Scientist: The target is a putative pterin-4-alpha-carbinolamine dehydratase from Candidatus Pacearchaeota: MLSLKEISDEMESLDNWSLESGTAISKVFEFSNFKEAIEFVNKVAEVAEAHSHHPDIVITFNRVRLALTTHDEHGLTKKDFEVAREIDRIK

The starting binder is an antibody Fv: VH: QVQLVQSGAEVKKPGASVKVSCKASGYTSTINYYHWVRQAPGQGLEWMGRIHLLLGEIKYAPRLQDRVTMTRDTSTSTVYMELSSLRSEDTAVYYCARNNGGSVMAYWGQGTTVTVSS VL: DVVMTQSPLSLPVTLGQPASISCKSSQSLLNKHGFQLLHWFQQRPGQSPRRLIYKADNRDSGVPDRFSGSGSGTDFTLKISRVEAEDVGVYYCMQHRELPLTFGQGTRLEIK

Backbone model:
């Protein structure tokens, strides 16, 4: 589990992710339509499988909310930020 | 939605100090950097420094480090910039800007005009 | 300090025509995670700066798709595919790779 300083440092490498209660990070992605939102989610799935670390995914029409936490640690770990960085690379 | 609201315009004499505030409203995390950027009339943008709202970590632009002081109040989500020993060339609009997570300067305040004249 | 150089500094453009702004840095802006830490801001007359493009080529929410960014390392470009009247203003690039954070001089876009 990362310290507040470590969380701050890791968040410097991310785009527009929010810290939730000190234990999770989340981001909302918006697309032109539902099909593009689904295409994005499928790319997220590839990243999650490659890291064996999966976000919560909520799809509302053209919006996708992702949330990352490490349940076993009851907080954030480097793995959460590794996955978030790869998600930020998805175009 | 995050809004940054800055304190009002100031008129100062040379040699005085000015303190500008920047308050974040709406839902916001305290684990974030705030920046101060100024713009002299007809000129470009100059970064003055940054402060972390929760951790209090500060970095000043070297050109200004002897005259600028940044502080924060975590309980009110407010950051402050104080510039001392004012000169006429410090006449500028002073902006605060907040990261969104690590996304630099995603939100900007409305600006605070500081006029230094005799 | 990382020096950011924009060209041109003044850019008169006919409505509906494309515009291109160059930004060059004195050193590479690539970070250890593979991101280009170069950002573009727009300042309309009388307004606060607004971020348009972050990490070289990512358009911010609400920014029209006629704006695009490109480049890597030390050479970056902002393009407007079809200039509209509301695009009048000053455009700044900024590097986020090293402290102090530094801006380009600005490019003033005007309708001729």
């Amino acid at each position: 589990m990362l310290s507040l300083k470590e969380i701050s440092d890791e968040m410097e490498s991310l785009d527009n992710w929010s810290l939730e209660s000190g234990t999770a990070i989340s981001k909302v992605f918006e697309f032109s339509n539902f099909k593009e939102a689904i295409e994005f989610v499928n790319k997220v799935a590839e990243v999650a499988e490659a890291h064996s670390h999966h976000p919560d995914i909520v799809i509302t029409f053209n919006r996708v909310r992702l949330a990352l936490t490490t349940h076993d640690e009851h907080g954030l770990t480097k793995k959460d930020f590794e996955v978030a960085r790869e998600i930020d690379r998805i175009k | 939605q995050v809004q940054l609201v800055q304190s009002g315009a100031e008129v100062k004499k040379p040699g005085a100090s000015v303190k500008v505030s920047c308050k974040a409203s709406g839902y916001t995390s305290t684990i974030n950097y705030y920046h101060w950027v100024r713009q002299a009339p007809g000129q470009g943008l100059e970064w003055m420094g940054r402060i972390h709202l929760l951790l209090g970590e500060i970095k000043y632009a070297p050109r200004l480090q002897d005259r600028v002081t940044m502080t924060r109040d975590t309980s009110t989500s407010t950051v402050y910039m104080e510039l001392s020993s004012l000169r006429s060339e410090d006449t500028a609009v002073y902006y605060c800007a907040r990261n969104n997570g690590g996304s630099v300067m995603a939100y900007w305040g409305q600006g605070t005009t500081v006029t230094v004249s005799s | 300090d990382v020096v950011m150089t924009q060209s041109p500094l003044s850019l008169p453009v006919t409505l509906g025509q494309p515009a291109s702004i160059s930004c060059k840095s004195s050193q590479s802006l690539l970070n250890k995670h593979g991101f280009q830490l170069l950002h573009w801001f727009q300042q309309r007359p009388g307004q606060s700066p607004r971020r348009l493009i972050y990490k070289a080529d990512n358009r911010d929410s609400g920014v029209p798709d006629r704006f695009s960014g490109s480049g890597s390392g030390t050479d970056f470009t902002l393009k407007i595919s079809r200039v509209e009247a509301e695009d009048v203003g000053v455009y700044y690039c900024m590097q986020h790779r090293e402290l102090p954070l530094t801006f380009g001089q600005g490019t003033r876009l005007e309708i001729k």

Where do they meet?

Colleague: Mainly along target residues Leu4 to Leu19, which run from a helix through a loop into a strand, and at Arg85, Arg89 and Lys91. Numbering is sequential along each chain, with binder residues marked VH or VL. All structures and outcomes here are computed predictions, and real binding may differ.

Scientist: VH Leu55 rests against target Lys5, and VL Phe35 against target Arg89. Does VH L55I with VL F35Y compromise recognition?

Colleague: Yes, predicted recognition suffers, and no reliable pose emerges. Either the altered branching or the added hydroxyl could be responsible. The starting design remains our baseline.

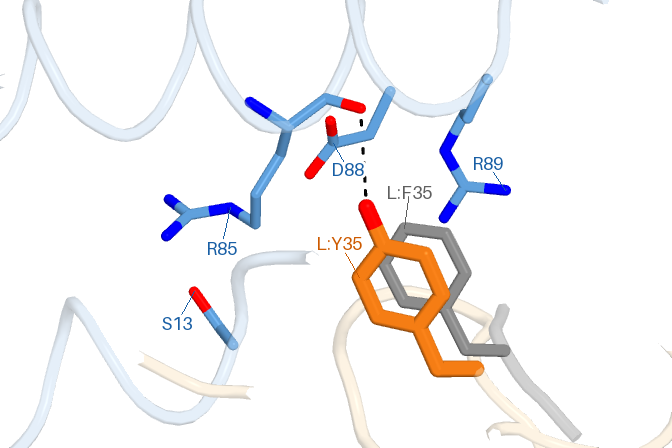
VL F35Y near target Arg85 and Arg89, with the old side chain gray, the new one orange and target residues blue. Dashes in these pictures mark polar contacts in a single prediction; the text counts only contacts that most of the models share.

Scientist: VH Ser29 grazes target Leu19, while VH Asn100 hydrogen-bonds to target Asn16. Will VH S29D/N100D let the binder engage more strongly?

Colleague: No, less strongly, the model suggests. Its placement is uncertain, but aspartate lacks asparagine's side-chain donor, which might matter beside target Asn16.

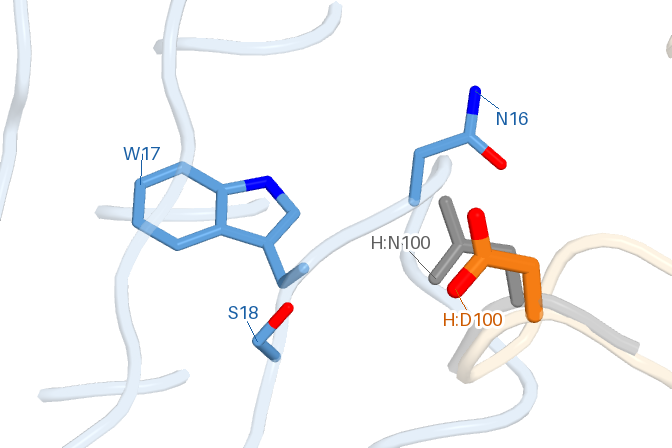
VH N100D with target Asn16, Trp17 and Ser18.

Scientist: VH Tyr27 has no steady contact, VH Gly102 bonds backbone to backbone with target Met11, and VL Tyr54 touches target Asp15. Does VH Y27Q/G102K with VL Y54M weaken binding?

Colleague: Yes, it is predicted to, with no dependable pose. Lysine may crowd a close backbone approach, though its effect isn't isolated.

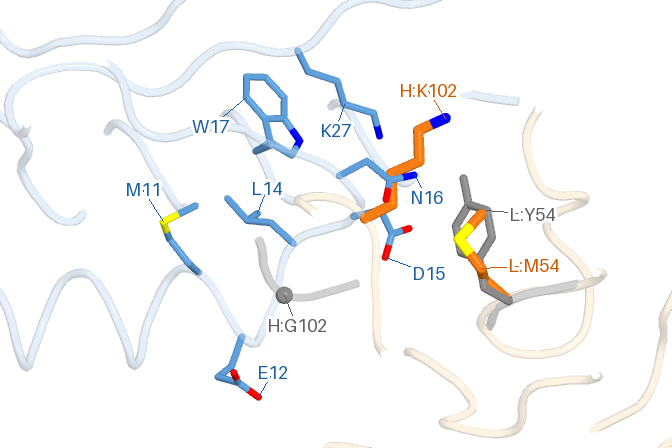
VH G102K and VL Y54M, overlaid on the baseline pose near target Met11 and Asp15.

Scientist: VH His52 hydrogen-bonds to target Ser8. Does VH Y27W/H52T confer improved recognition?

Colleague: No, predicted recognition worsens. The new contacts are unresolved, but threonine may be too short to reach that serine.

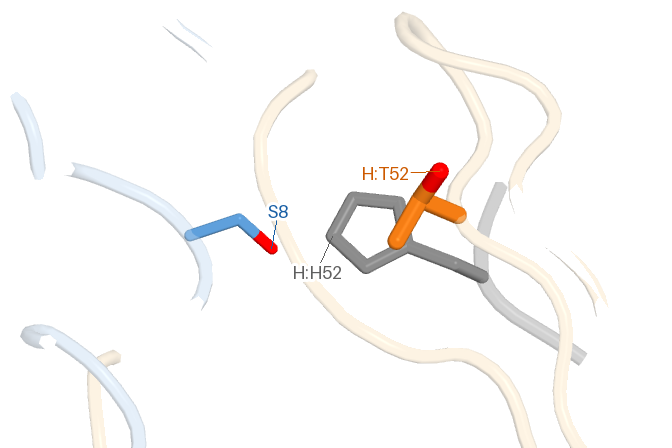
VH H52T with target Ser8.

Scientist: VH G102Y with VL F35W/N58S changes the partners of target Met11, Arg89 and Lys91, respectively. What does that do to affinity?

Colleague: It reduces expected affinity, and the model cannot place the binder confidently. Added bulk or loss of the hydrogen bond to target Lys91 could contribute.

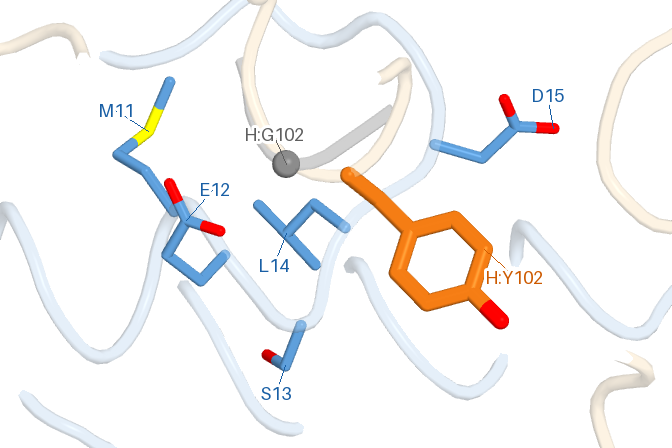
VH G102Y with target Met11 through Asp15.

Scientist: VH Ile31 lies against target Ser8 and Leu19, and VH Ser103 hydrogen-bonds to target Leu14 and Asn16. Would the VH Y27K/I31Q/S103D variant bind better or worse than the baseline?

Colleague: Worse, by prediction, and without a settled pose. Glutamine may suit the leucine poorly, and aspartate may be repelled by target Asp15.

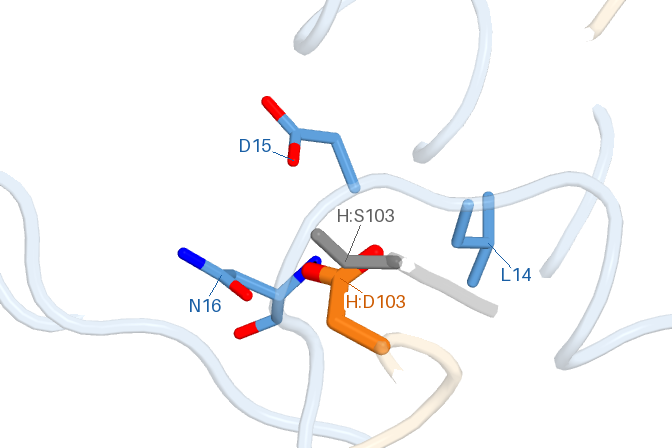
VH S103D with target Leu14, Asp15 and Asn16.

Scientist: VH N100S/S103F with VL F35E replaces both partners of target Asn16 and the ring against target Arg89. Does that compromise recognition?

Colleague: Yes, computed recognition declines, leaving no trustworthy contacts. Any attraction between glutamate and arginine seems insufficient to offset the other changes.

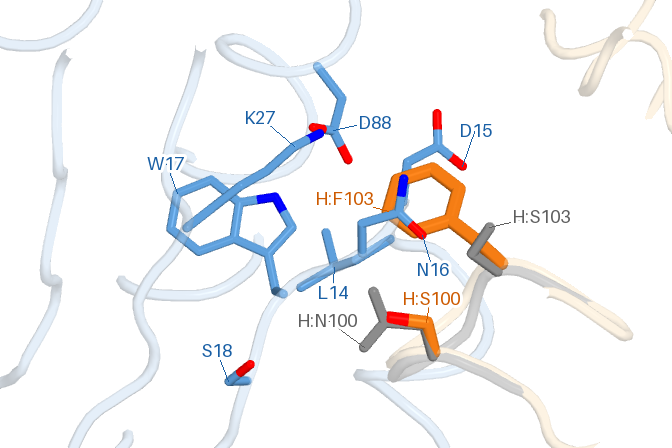
VH N100S/S103F, overlaid on the baseline pose near target Asp15 and Asn16.

Scientist: VL His33 sits against target Ser13 and Arg85, with a backbone hydrogen bond to target Arg89. Will VL H33Y let the binder engage more strongly?

Colleague: Yes, more strongly in the prediction, so this becomes the baseline. Tyrosine keeps the same contacts, while the salt bridge from VL Asp57 to target Lys91 disappears. The larger ring may cover target Arg85 better, but the contacts alone don't explain the gain.

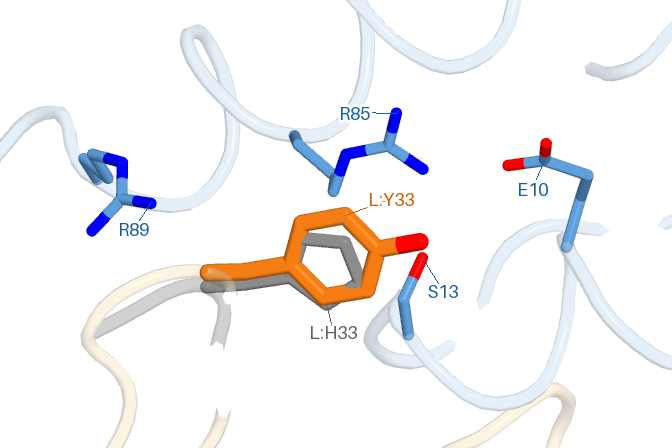
VL H33Y with target Glu10, Ser13, Arg85 and Arg89.

Scientist: VH Ile31 now touches target Ile7, Ser8 and Leu19, VH Tyr33 meets target Glu12, and VH His52 bonds to target Ser8. Does VH I31W/Y33K/H52V weaken binding?

Colleague: Yes, predicted binding falls sharply, and the pose is uncertain. Tryptophan may be oversized, and valine's side chain cannot hydrogen-bond, but these effects can't be separated from the lysine's.

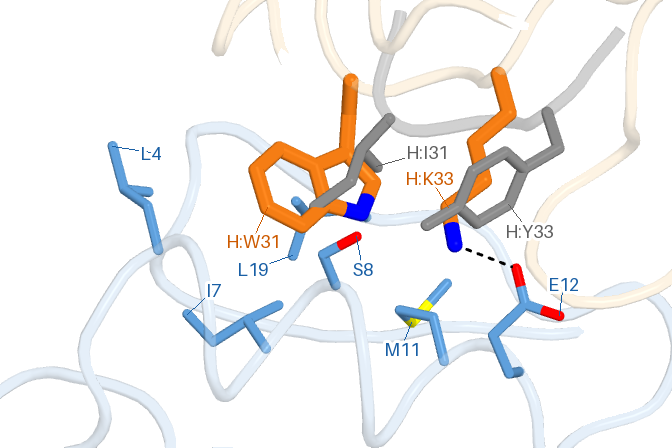
VH I31W/Y33K with target Ile7, Ser8, Glu12 and Leu19.

Scientist: VL Phe35 now lies against target Arg85 and Arg89. Does VL F35Y alone improve recognition?

Colleague: No, modelled recognition becomes far worse, with no convincing placement. The only addition is a hydroxyl, which perhaps lacks room or a bonding partner.

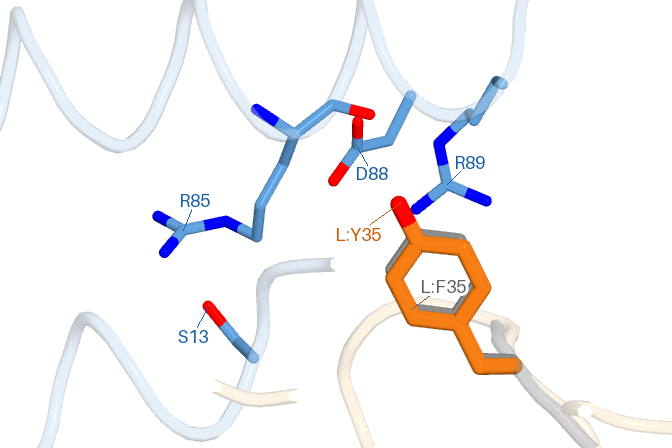
VL F35Y, overlaid on the baseline pose near target Arg85, Asp88 and Arg89.

Scientist: VH Gly101 only brushes target Met11 and Trp17. What does VH G101Y do to affinity?

Colleague: It greatly reduces predicted affinity. There is no reliable pose to inspect, but the loop may need glycine's small size or its backbone freedom. A lightly contacting position need not have room to spare.

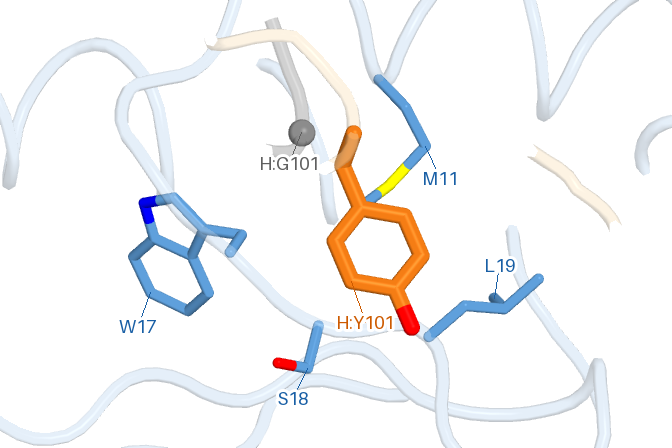
VH G101Y with target Met11, Trp17 and Leu19.

Scientist: VH Tyr33 touches target Glu12. VH Gly102 bonds to the target backbone at Met11 and Leu14, and VH Ser103 at Leu14. Would VH Y33N/G102Y/S103T bind better or worse?

Colleague: Far worse, the model predicts, with the arrangement unresolved. Every variant replacing VH Gly102 so far loses ground, consistent with a tight fit, although each carries other swaps.

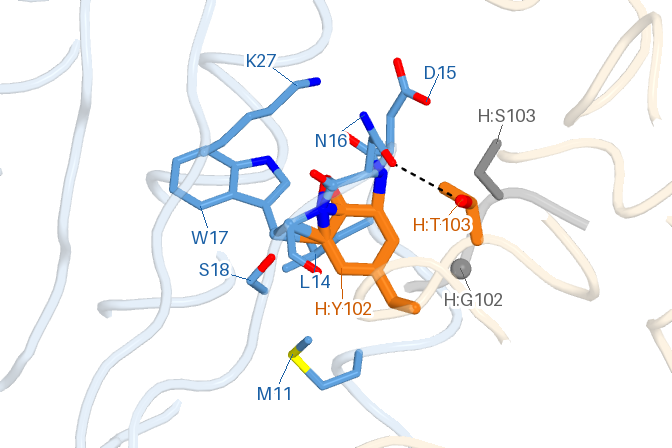
VH G102Y/S103T with target Met11, Leu14 and Asp15.

Scientist: VL F35Y/E98Q changes the ring against the target arginines and a glutamate without steady contact. Does it compromise recognition?

Colleague: Yes, severely in the prediction, and no clear pose results. VL F35Y alone could account for that, and the glutamine offers no apparent rescue.

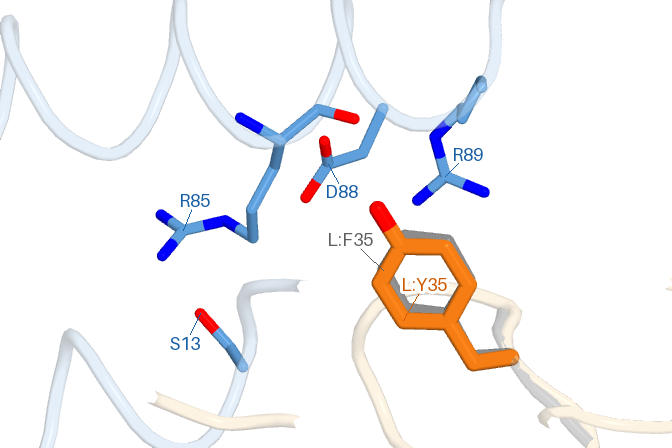
VL F35Y, superimposed on the baseline pose beside target Ser13, Arg85 and Arg89.

Scientist: VH Tyr27 still lacks a steady partner, while VL Tyr33 meets target Ser13, Arg85 and Arg89. Will VH Y27F with VL Y33D strengthen engagement?

Colleague: No, expected engagement is much weaker, and the contacts are uncertain. Aspartate complements arginine's charge, but this patch may favor a broad ring to pack against.

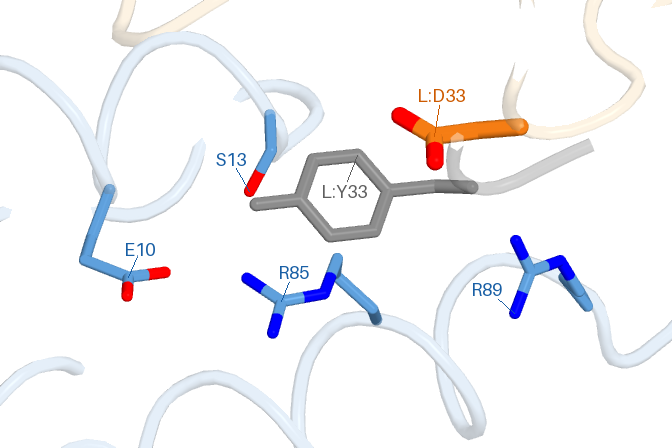
VL Y33D with target Glu10, Ser13, Arg85 and Arg89.

Scientist: VH Ile31 contacts target Ile7, Ser8 and Leu19, and VL Gln36 has no stable contact. Does VH I31F with VL Q36N weaken binding?

Colleague: No, it strengthens predicted binding, and both swaps join the baseline. VH Phe31 keeps those partners and adds target Leu4 and Met11, while VL Asn36 makes no steady contact. Filling that hydrophobic patch is the likely benefit, though neither swap is tested alone. Meanwhile, VH Tyr33, His52 and Leu55 lose their contacts with target Glu12, Ser8 and Lys5, respectively.

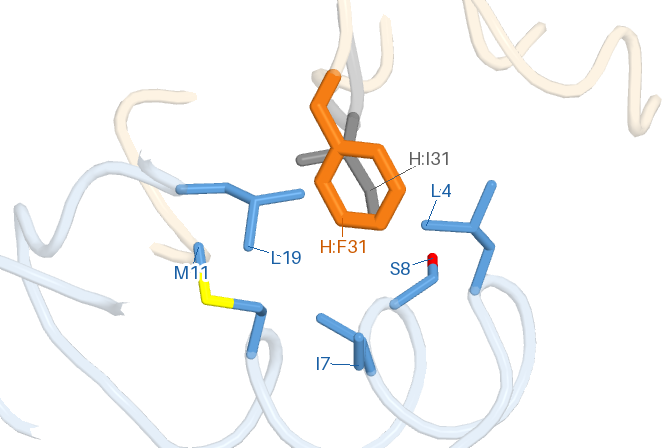
VH I31F with target Leu4, Ile7, Ser8, Met11 and Leu19.

Scientist: VH Ser29, VH Asn32 and VL Asn31 have no consistent target contacts in this baseline. Does VH S29D/N32V with VL N31D improve recognition?

Colleague: Yes, computed recognition improves, and all three are carried forward. VH Asp29 just grazes target Ser18, and the others still lack steady partners. VH Ser103 gains a hydrogen bond to target Asn16 as VH Asn100 loses its backbone bond there. These contacts don't clearly explain the gain; loop shape or longer-range electrostatics might.

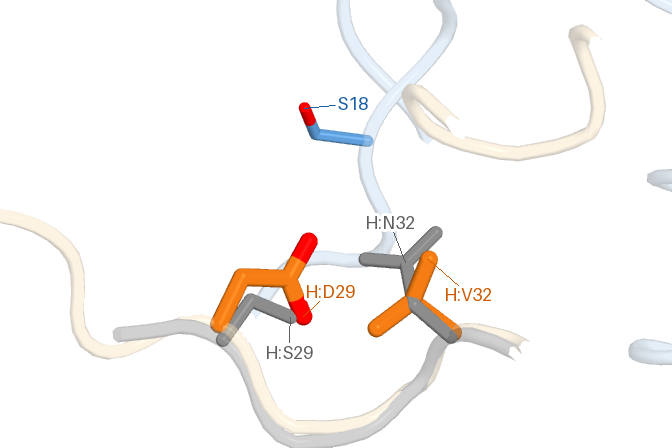
VH S29D/N32V with target Ser18.

Scientist: VH F31I with VL D31N/Y33H restores starting residues at the hydrophobic patch, a noncontacting position and the arginine patch. What does that do to affinity?

Colleague: It reduces predicted affinity sharply. VH Ile31 reaches only target Ser8 and Leu19. VL His33 adds a hydrogen bond to target Arg85 but loses target Ser13, and VL Phe35 leaves that arginine. Other contacts shift too, including a restored bond from VH His52 to target Ser8. The new bonds seem not to repay the lost packing, though no single swap can be blamed.

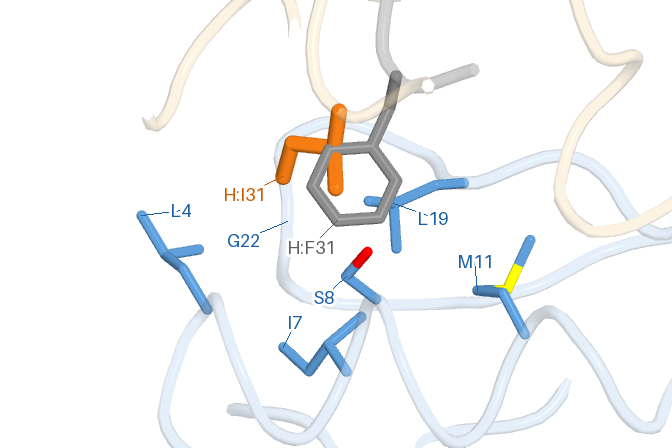
VH F31I with target Leu4, Ile7, Ser8, Met11 and Leu19.

Scientist: Which design comes out best overall?

Colleague: The one carrying VH S29D/I31F/N32V and VL N31D/H33Y/Q36N: VH: QVQLVQSGAEVKKPGASVKVSCKASGYTDTFVYYHWVRQAPGQGLEWMGRIHLLLGEIKYAPRLQDRVTMTRDTSTSTVYMELSSLRSEDTAVYYCARNNGGSVMAYWGQGTTVTVSS VL: DVVMTQSPLSLPVTLGQPASISCKSSQSLLDKYGFNLLHWFQQRPGQSPRRLIYKADNRDSGVPDRFSGSGSGTDFTLKISRVEAEDVGVYYCMQHRELPLTFGQGTRLEIK

It is predicted to bind far better than the start, with moderate confidence in its interface.

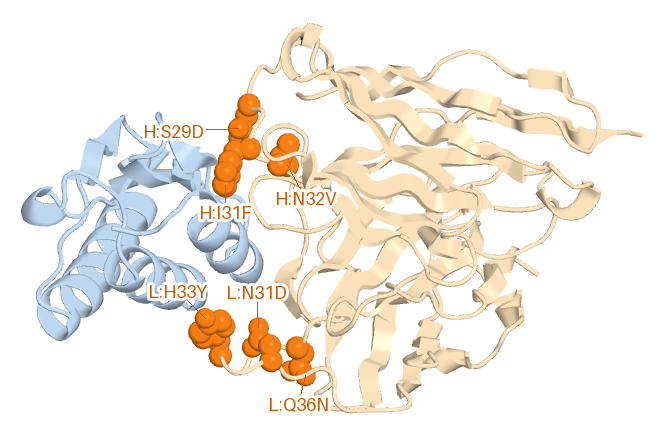
The final complex, with the target pale blue, the binder pale orange and side chains that differ from the start as orange spheres.

Scientist: What does this target want from a binder?

Colleague: The predictions favor aromatic packing at two patches. Phenylalanine at VH 31 covers the hydrophobic surface formed by target Leu4, Ile7, Met11 and Leu19. Tyrosine at VL 33 and phenylalanine at VL 35 suit the area around target Arg85 and Arg89.

Between those patches, they favor a compact loop, with glycines at VH 101 and 102, and VH Asn100 and Ser103 hydrogen-bonding to target Asn16. Complementary charges surround it: VH Arg50 pairs with target Glu12, VH Glu57 with target Lys5, and VL Lys55 with target Asp15. VL Tyr54 also rests on that aspartate, and VL Asn58 bonds to target Lys91.

The clearest things to avoid are tyrosine at VL 35 and at VH 101, each strongly disfavored alone. Combined swaps argue more tentatively against bulk at VH 102 or 103, replacing the partners of target Asn16, and trading the VL rings for acids just because arginines are nearby.